The target is the crossover junction endodeoxyribonuclease RusA: MVKIILDAEIPLSPPSVNTYWRANGNRRFITPKGVKFKKDMGYWVKPVMSDKRLKCELTLHFATKRKADIDNFTKAIFDSLVQNGLCVDDEQFDELHIKRGEVIKGGLIKIRVIEI

The starting binder is a 118-residue nanobody (VHH): EVQLVESGGGLVQPGGSLRLSCAASGFDDPEFVDSWVRQAPGKGLEWIGRIDPDGDTRYNPSLKSLVTISRDNSKNTLYLQMNSLRAEDTATYYCARRFEFESSKLYWGQGTTVTVSS

Folding the sequences together gives this model.
């Protein structure tokens, strides 16, 4: 039996990897956009603390028609899942299925996380 | 290298309060998220909450009225205040630290045991 631990349509725009972190000299730190995204994601993430292997299904609905590589947004999403207690560590994700959806004003993340 | 050592566990009566400490030592990377997690005997892990680098906290909704997470950066110590304890709060309590820029770097303490019993 498949167990779904997250199934949500989240009205947020994830930051790309290029805007999630910044380098300043020898150090990297998360941008204000990245911090806000992680906090906002917490309202949709139940802290189930799964220790199982995971499959993630993503549909990314960007806010505009701008060109964007859909894989540039997975780091911010996975960090937010772990840091809001969905699972123990993002190394638990064995499968990622990601696709682009239609443009939605404000952006939308359609996400399912499944224990496998 | 980061080390996390929990303390303050022990036997407490139902309705009582307890404050757990987590002493952190090691490298001074300022971009980390600290968490408290617990595991009752025979059960899976239960997330209690987290505290962000800016001091903002978020709690498991089922526990939010019972717990408060704080951190004293001058002492490099994370705290978990627990109130109105019940028998079901009997568990081993762990602190954990995850660096913001390294998703594979998760550090755990050894745990401290809390027993709630009359």
């Amino acid at each position: 039996m498949v167990k779904i631990i997250l199934d949500a349509e989240i009205p947020l725009s994830p930051p790309s990897v290029n805007t999630y972190w910044r380098a300043n000299g020898n150090r990297r730190f998360i941008t204000p956009k990245g911090v806000k995204f992680k906090k906002d994601m917490g309202y949709w993430v139940k802290p189930v603390m799964s220790d199982k292997r995971l499959k993630c299904e993503l549909t990314l609905h960007f806010a505009t028609k701008r060109k964007a590589d859909i894989d540039n947004f997975t780091k911010a999403i996975f960090d937010s899942l772990v840091q809001n207690g969905l699972c123990v560590d993002d190394e638990q994700f064995d499968e990622l299925h990601i696709k682009r959806g239609e443009v939605i004003k404000g952006g939308l993340i359609k996400i399912r996380v499944i224990e496998i | 290298e980061v080390q996390l050592v929990e303390s303050g566990g022990g036997l407490v009566q139902p309705g009582g309060s307890l404050r757990l400490s987590c002493a952190a030592s090691g490298f001074d990377d300022p971009e980390f998220v600290d968490s408290w997690v617990r595991q009752a005997p025979g059960k899976g892990l239960e997330w209690i909450g987290r505290i962000d680098p800016d001091g903002d906290t978020r709690y498991n909704p089922s526990l939010k009225s019972l717990v408060t997470i704080s951190r004293d950066n001058s002492k490099n110590t994370l705290y978990l205040q627990m109130n109105s304890l019940r028998a079901e709060d009997t568990a081993t309590y762990y602190c954990a630290r995850r660096f913001e820029f390294e998703s594979s770097k998760l550090y755990w303490g050894q745990g401290t045991t809390v027993t709630v019993s009359s």

The site spans strand residues of the target (W21, R27 to I30), helical residues (including K38, K39, K75, D79, Q83 and N84) and loop residues (including P47, M49 and V88). In the starting design, CDR1 meets target R27 and F29, CDR2 meets K39, G42, Q83 and N84, and CDR3 reaches W21, R28, K38 and the acidic group D79, D89 and D90. The framework covers target P47, M49 and V88. Numbering is sequential along each chain and follows no antibody scheme. All structures and binding effects described here are computed, and none has been measured.

The mutant P30S/V33K is predicted to be neutral, so the starting sequence remains the working design. Serine gives up the proline's contact with target R27. Binder K33 hydrogen-bonds to target Q83, which valine only grazed, but brings a positive charge near target K38. Gains and losses may cancel, although the two effects cannot be separated.

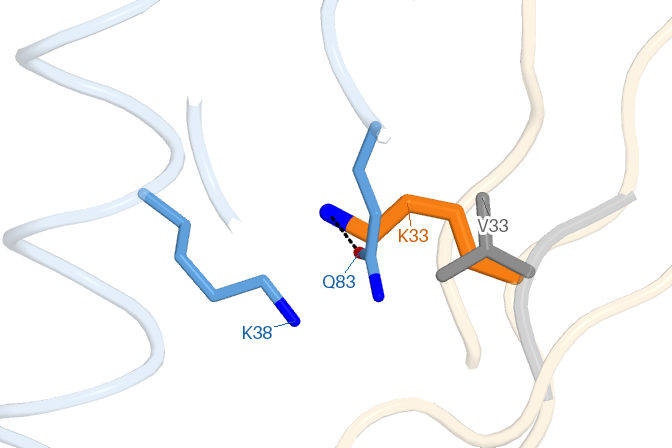
V33K beside target K38 and Q83, with the old side chain in gray, the new one in orange and target residues in blue. Throughout, dashed lines are the polar contacts of just the one model drawn; the description keeps to bonds found in a majority of the models.

D56P scores far below the working design and is dropped. Binder D56 forms a salt bridge with target K39, whereas the mutant cannot be placed reliably on the target. Proline removes the charge and restricts the CDR2 backbone, and either change could be responsible.

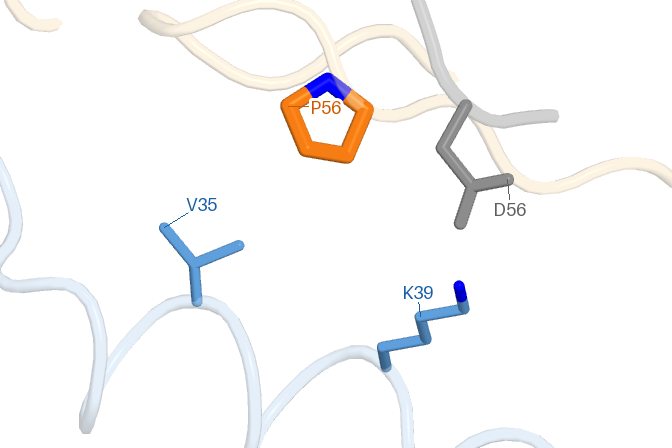
D56P, shown with target V35 and K39.

D52K/D54W is predicted to be strongly deleterious. Binder D52 has no stable partner at this stage and D54 only brushes target V35, yet the mutant has no well-defined binding mode. Lost contacts do not explain this. Removing two acids and adding a lysine near target K39 may be unfavorable, as may the bulk of tryptophan.

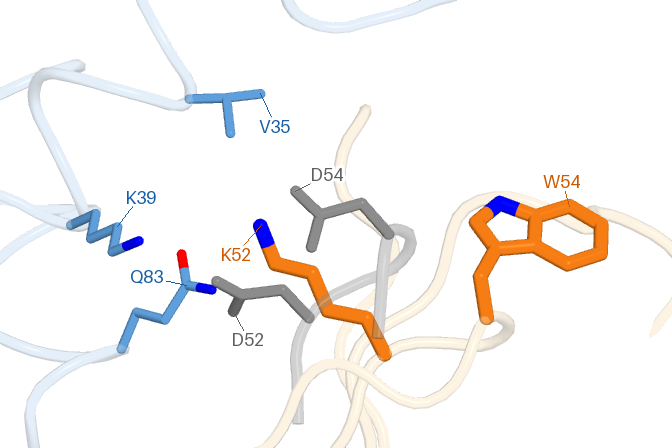
D52K/D54W, shown with target V35, K39 and Q83.

P30H/F101M scores level with the working design and is not kept. Histidine rests against target R27 as proline did. Methionine retains the phenylalanine's contact with target R28 but loses W21, a reduction that appears tolerable in this pairing.

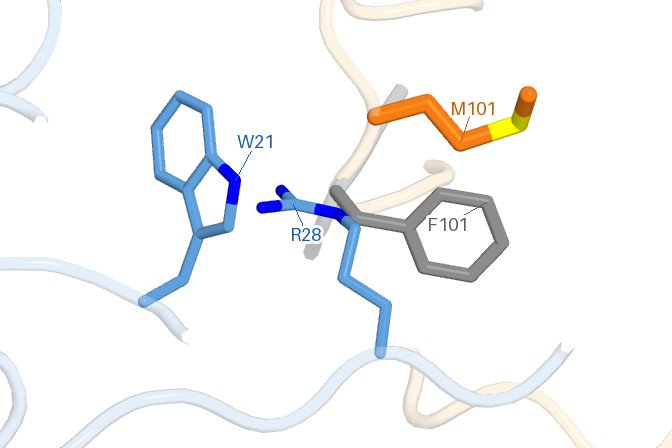
F101M, shown with target W21 and R28.

S103P is predicted to be beneficial and becomes the working design. Neither serine nor proline makes a lasting contact with the target, but the backbone of binder E100 gains a hydrogen bond to target K75. Because proline limits backbone rotation, it may act indirectly by holding CDR3 in a shape that suits the site.

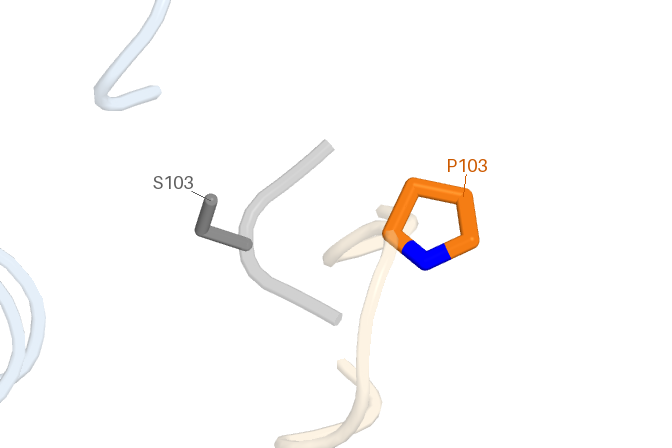
S103P, with the old binder laid onto the new pose and no target residue near enough to draw.

F101Y is a poorer predicted binder than the working design. Binder F101 now lies against target W21, R28 and F29, and tyrosine keeps only the first two. The bond from the binder's E100 backbone to target K75 also disappears. The added hydroxyl may shift the ring, and the loop with it.

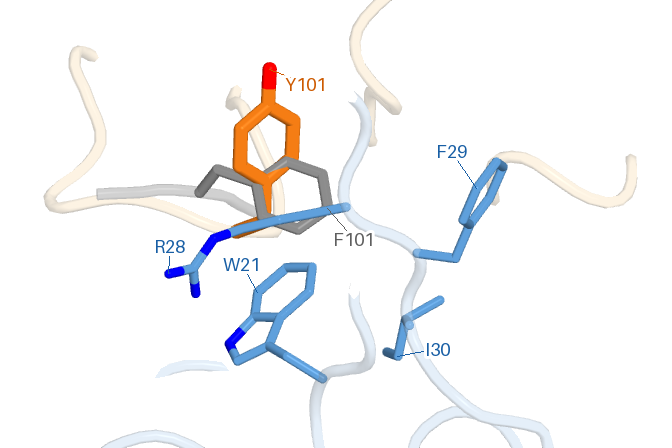
F101Y, shown with target W21, R28, F29 and I30.

The predicted effect of V33I is negative. Both side chains sit against target Q83, so the local contact does not explain the result. Elsewhere, binder R98 loses its salt bridge to target D79, and binder E100 its backbone bond to target K75. The larger branched side chain may disturb CDR3, although the salt bridge is also lost in the neutral P30S/V33K.

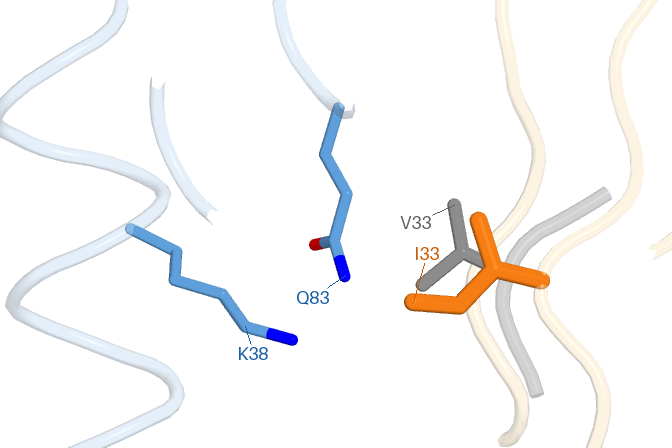
V33I, shown with target K38 and Q83.

D28T leaves predicted binding about unchanged and is not adopted. Neither residue at this CDR1 position engages the target consistently, which suggests that its charge contributes little to the interface.

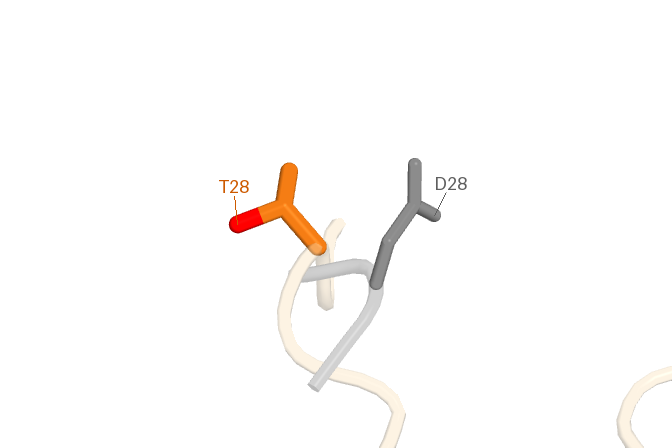
D28T, with no target residue near enough to draw.

V33Q is predicted to be neutral, and valine stays. Glutamine preserves the contact with target Q83 while its surroundings adjust: binder D52 gains a salt bridge to target K39, for example, and binder W47 loses contact with target N84. Position 33 thus seems able to take a longer, flexible polar side chain, with no net benefit.

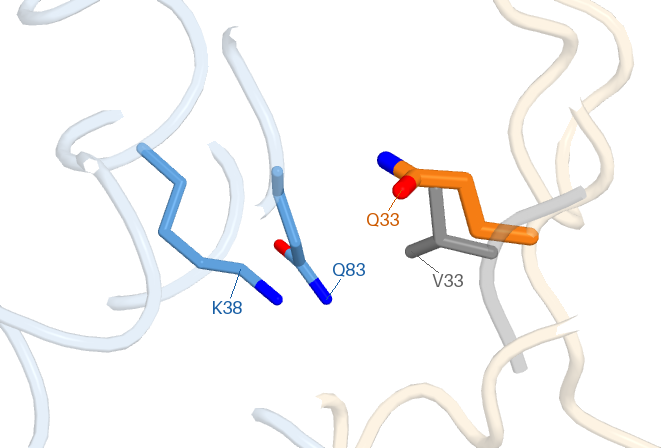
V33Q, shown with target K38 and Q83.

V33L/R50Q is a much poorer predicted binder. In the working design, binder V33 and R50 both lean on target Q83, and R50 hydrogen-bonds to target N84. The mutant yields no dependable model of the complex. Loss of the long, charged arginine is a plausible cause, but the leucine may contribute too.

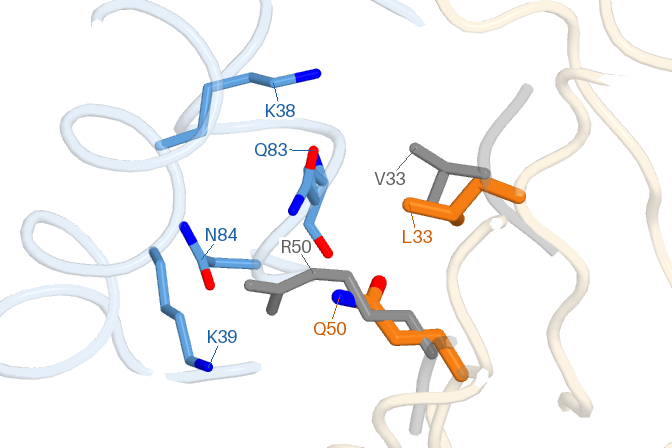
V33L/R50Q, shown with target K38, K39, Q83 and N84.

P30D/L106Q scores far above the working design and is carried forward together with S103P. Where proline touched target R27, binder D30 lies along target R28, pairing with its charge and hydrogen-bonding to its backbone. Binder E31 adds a backbone-to-backbone bond with the same arginine. In CDR3, Q106 exchanges the leucine's packing against target V88 and D89 for a hydrogen bond to the V88 backbone, and the backbone bond to target K75 moves from binder E100 to F101. Both substitutions replace a nonpolar contact with directional polar bonds, which may anchor the two loops more precisely. This mutant alone does not divide the credit between them.

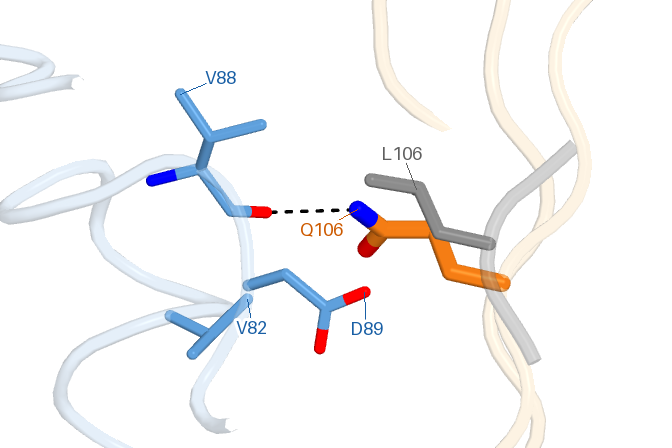
L106Q, shown with target V82, V88 and D89.

D30Y has a large negative predicted effect relative to the new working design. Tyrosine only skims target N26 and R28, losing the salt bridge, backbone hydrogen bond and close packing that aspartate makes with R28. Binder E102 also loses contact with target K75. The result suggests that a short acidic side chain matters here and that aromatic surface cannot replace it.

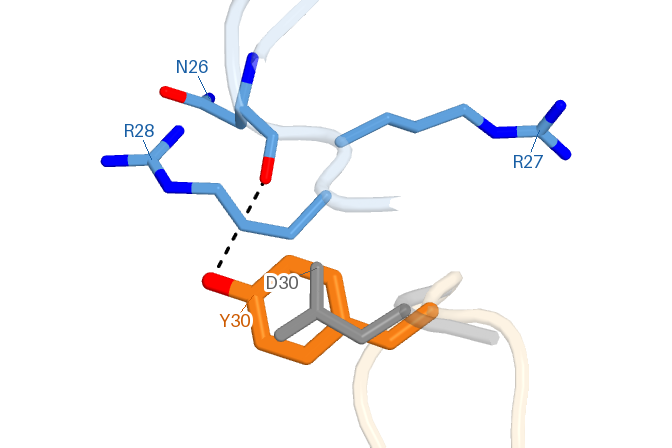
D30Y, shown with target N26, R27 and R28.

D52Y is predicted to be strongly deleterious. Binder D52 hydrogen-bonds to target Q83 in the working design, and with tyrosine the nanobody finds no convincing placement. As with the earlier mutant containing D52K, a larger, nonacidic residue may crowd CDR2 or weaken its attraction to target K39.

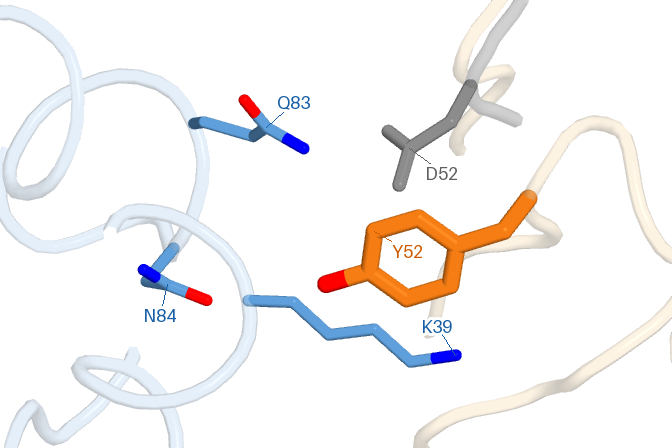
D52Y, shown with target K39, Q83 and N84.

R50T scores far below the working design. Threonine still touches target Q83 and bonds to its backbone, but lacks the arginine's hydrogen bond to target N84. Binder R58 gains a bond to N84 while losing its packing against target G42, and binder F101 and S104 lose their bonds to target K75. The reach of R50 may therefore help seat both CDR2 and CDR3.

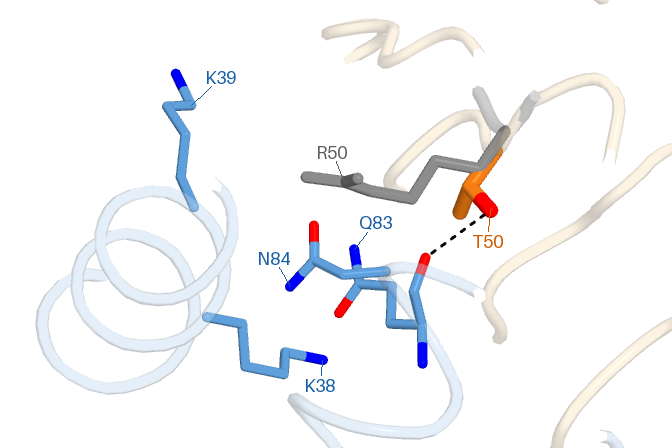
R50T, shown with target K38, K39, Q83 and N84.

D29G/R58N is a far poorer predicted binder. Binder R58 hydrogen-bonds to the backbone of target G42, V45 and N84, whereas the shorter asparagine makes only a glancing contact with target K39. Glycine loses the aspartate's contact with target R27, and neighboring binder D30 lets go of target R28. Both CDR1 and CDR2 lose anchors, so the cost cannot be assigned to either substitution alone.

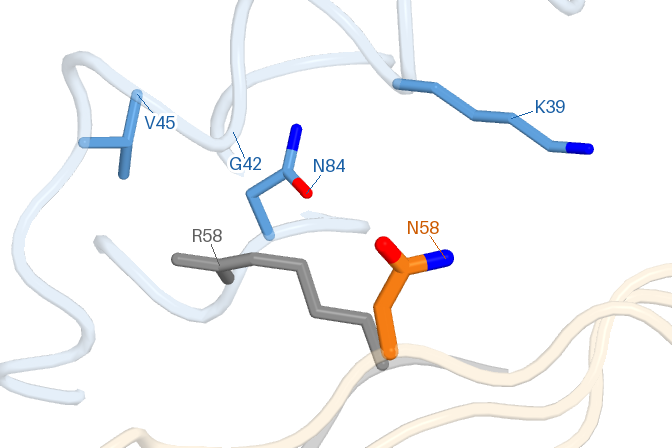
R58N, shown with target K39, G42, V45 and N84.

For E31Y/R58K, the predicted effect is strongly negative. Tyrosine stays against target F29 but loses the glutamate's bonds to the backbone of target R28 and I30, and binder D30 switches from target R28 to R27. Lysine keeps the charge at binder position 58 but bonds only to target G42, probably because one amino group cannot span the acceptors that a guanidinium group can. Either substitution could account for the decline.

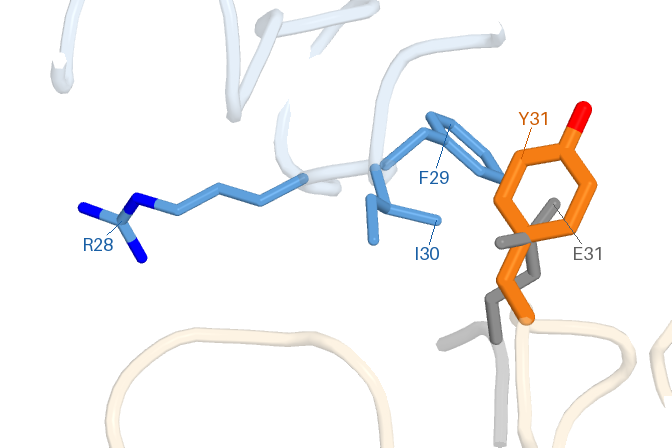
E31Y, shown with target R28, F29 and I30.

Q106I is predicted to be highly deleterious. Isoleucine has no side-chain donor for the backbone of target V88 and makes only marginal contact with V88 and D89. Binder S104 also loses its hydrogen bonds to target K75 and D79, and the backbone bond to K75 returns from binder F101 to E100. The glutamine amide appears to help position this whole stretch of CDR3.

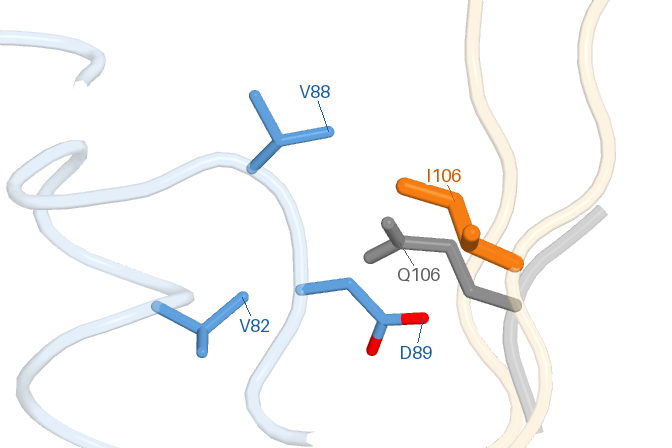
Q106I, shown with target V82, V88 and D89.

F101Y, now in the design carrying P30D/S103P/L106Q, scores far below it. Binder F101 nestles among target W21, R28, F29 and I30 and bonds through its backbone to target K75. Tyrosine again keeps only W21 and R28. The repeated loss suggests that the hydroxyl fits this largely nonpolar patch poorly.

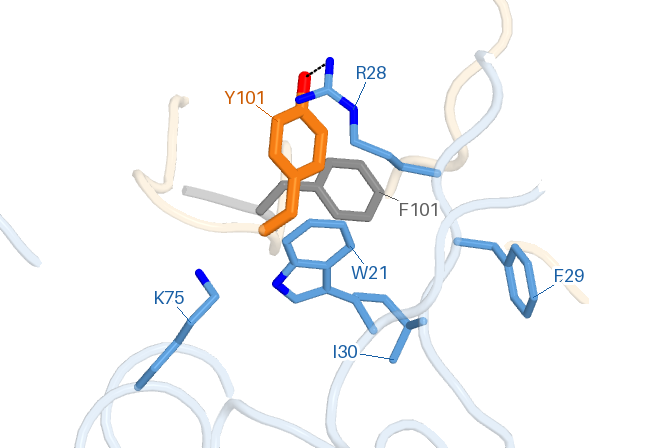
F101Y, shown with target W21, R28, F29, I30 and K75.

The best design overall is P30D/S103P/L106Q, a far better predicted binder than the starting nanobody, with a confidently modelled interface. Its sequence is: EVQLVESGGGLVQPGGSLRLSCAASGFDDDEFVDSWVRQAPGKGLEWIGRIDPDGDTRYNPSLKSLVTISRDNSKNTLYLQMNSLRAEDTATYYCARRFEFEPSKQYWGQGTTVTVSS

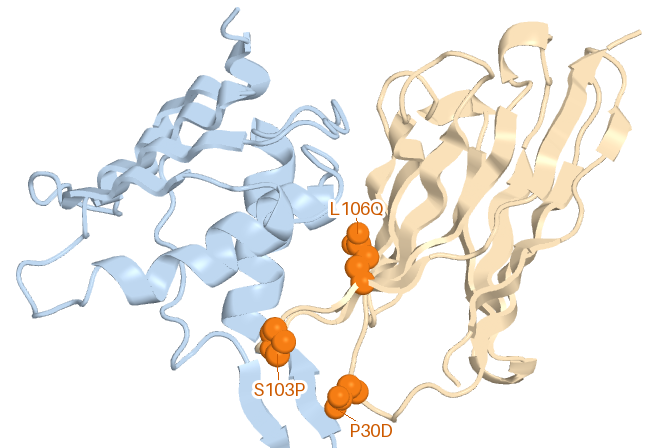
The final complex, with the target in pale blue, the binder in pale orange and the side chains changed by P30D/S103P/L106Q as orange spheres.

The predictions favor a binder that matches the charges of RusA and hydrogen-bonds to its exposed backbone. In CDR1, this means aspartate at position 30 for target R28, with binder E31 lying along the target strand from R28 to I30. In CDR2, it means small acidic residues at 52 and 56 for target Q83 and K39, arginine at 50 for target N84, and probably arginine at 58 for the backbone of target G42, V45 and N84, although 58 changes only in double mutants. In CDR3, the preferred residues are phenylalanine at 101 for the patch around target W21 and F29, proline at 103, apparently for loop shape, and glutamine at 106 for the backbone of target V88. Binder R98 pairs with the target's acidic group, binder E100 with target K38, and framework V37, L45, W47 and W108 cover target P47, M49 and V88, but no substitution tests these contacts.

The predictions disfavor tyrosine at binder positions 30, 52 and 101, isoleucine at 33 and 106, proline at 56, and shorter side chains in place of R50. Threonine at 28 and glutamine at 33 are tolerated without gain. Where a polar side chain already bonds to this target, exchanging it for hydrophobic bulk is expected to weaken binding.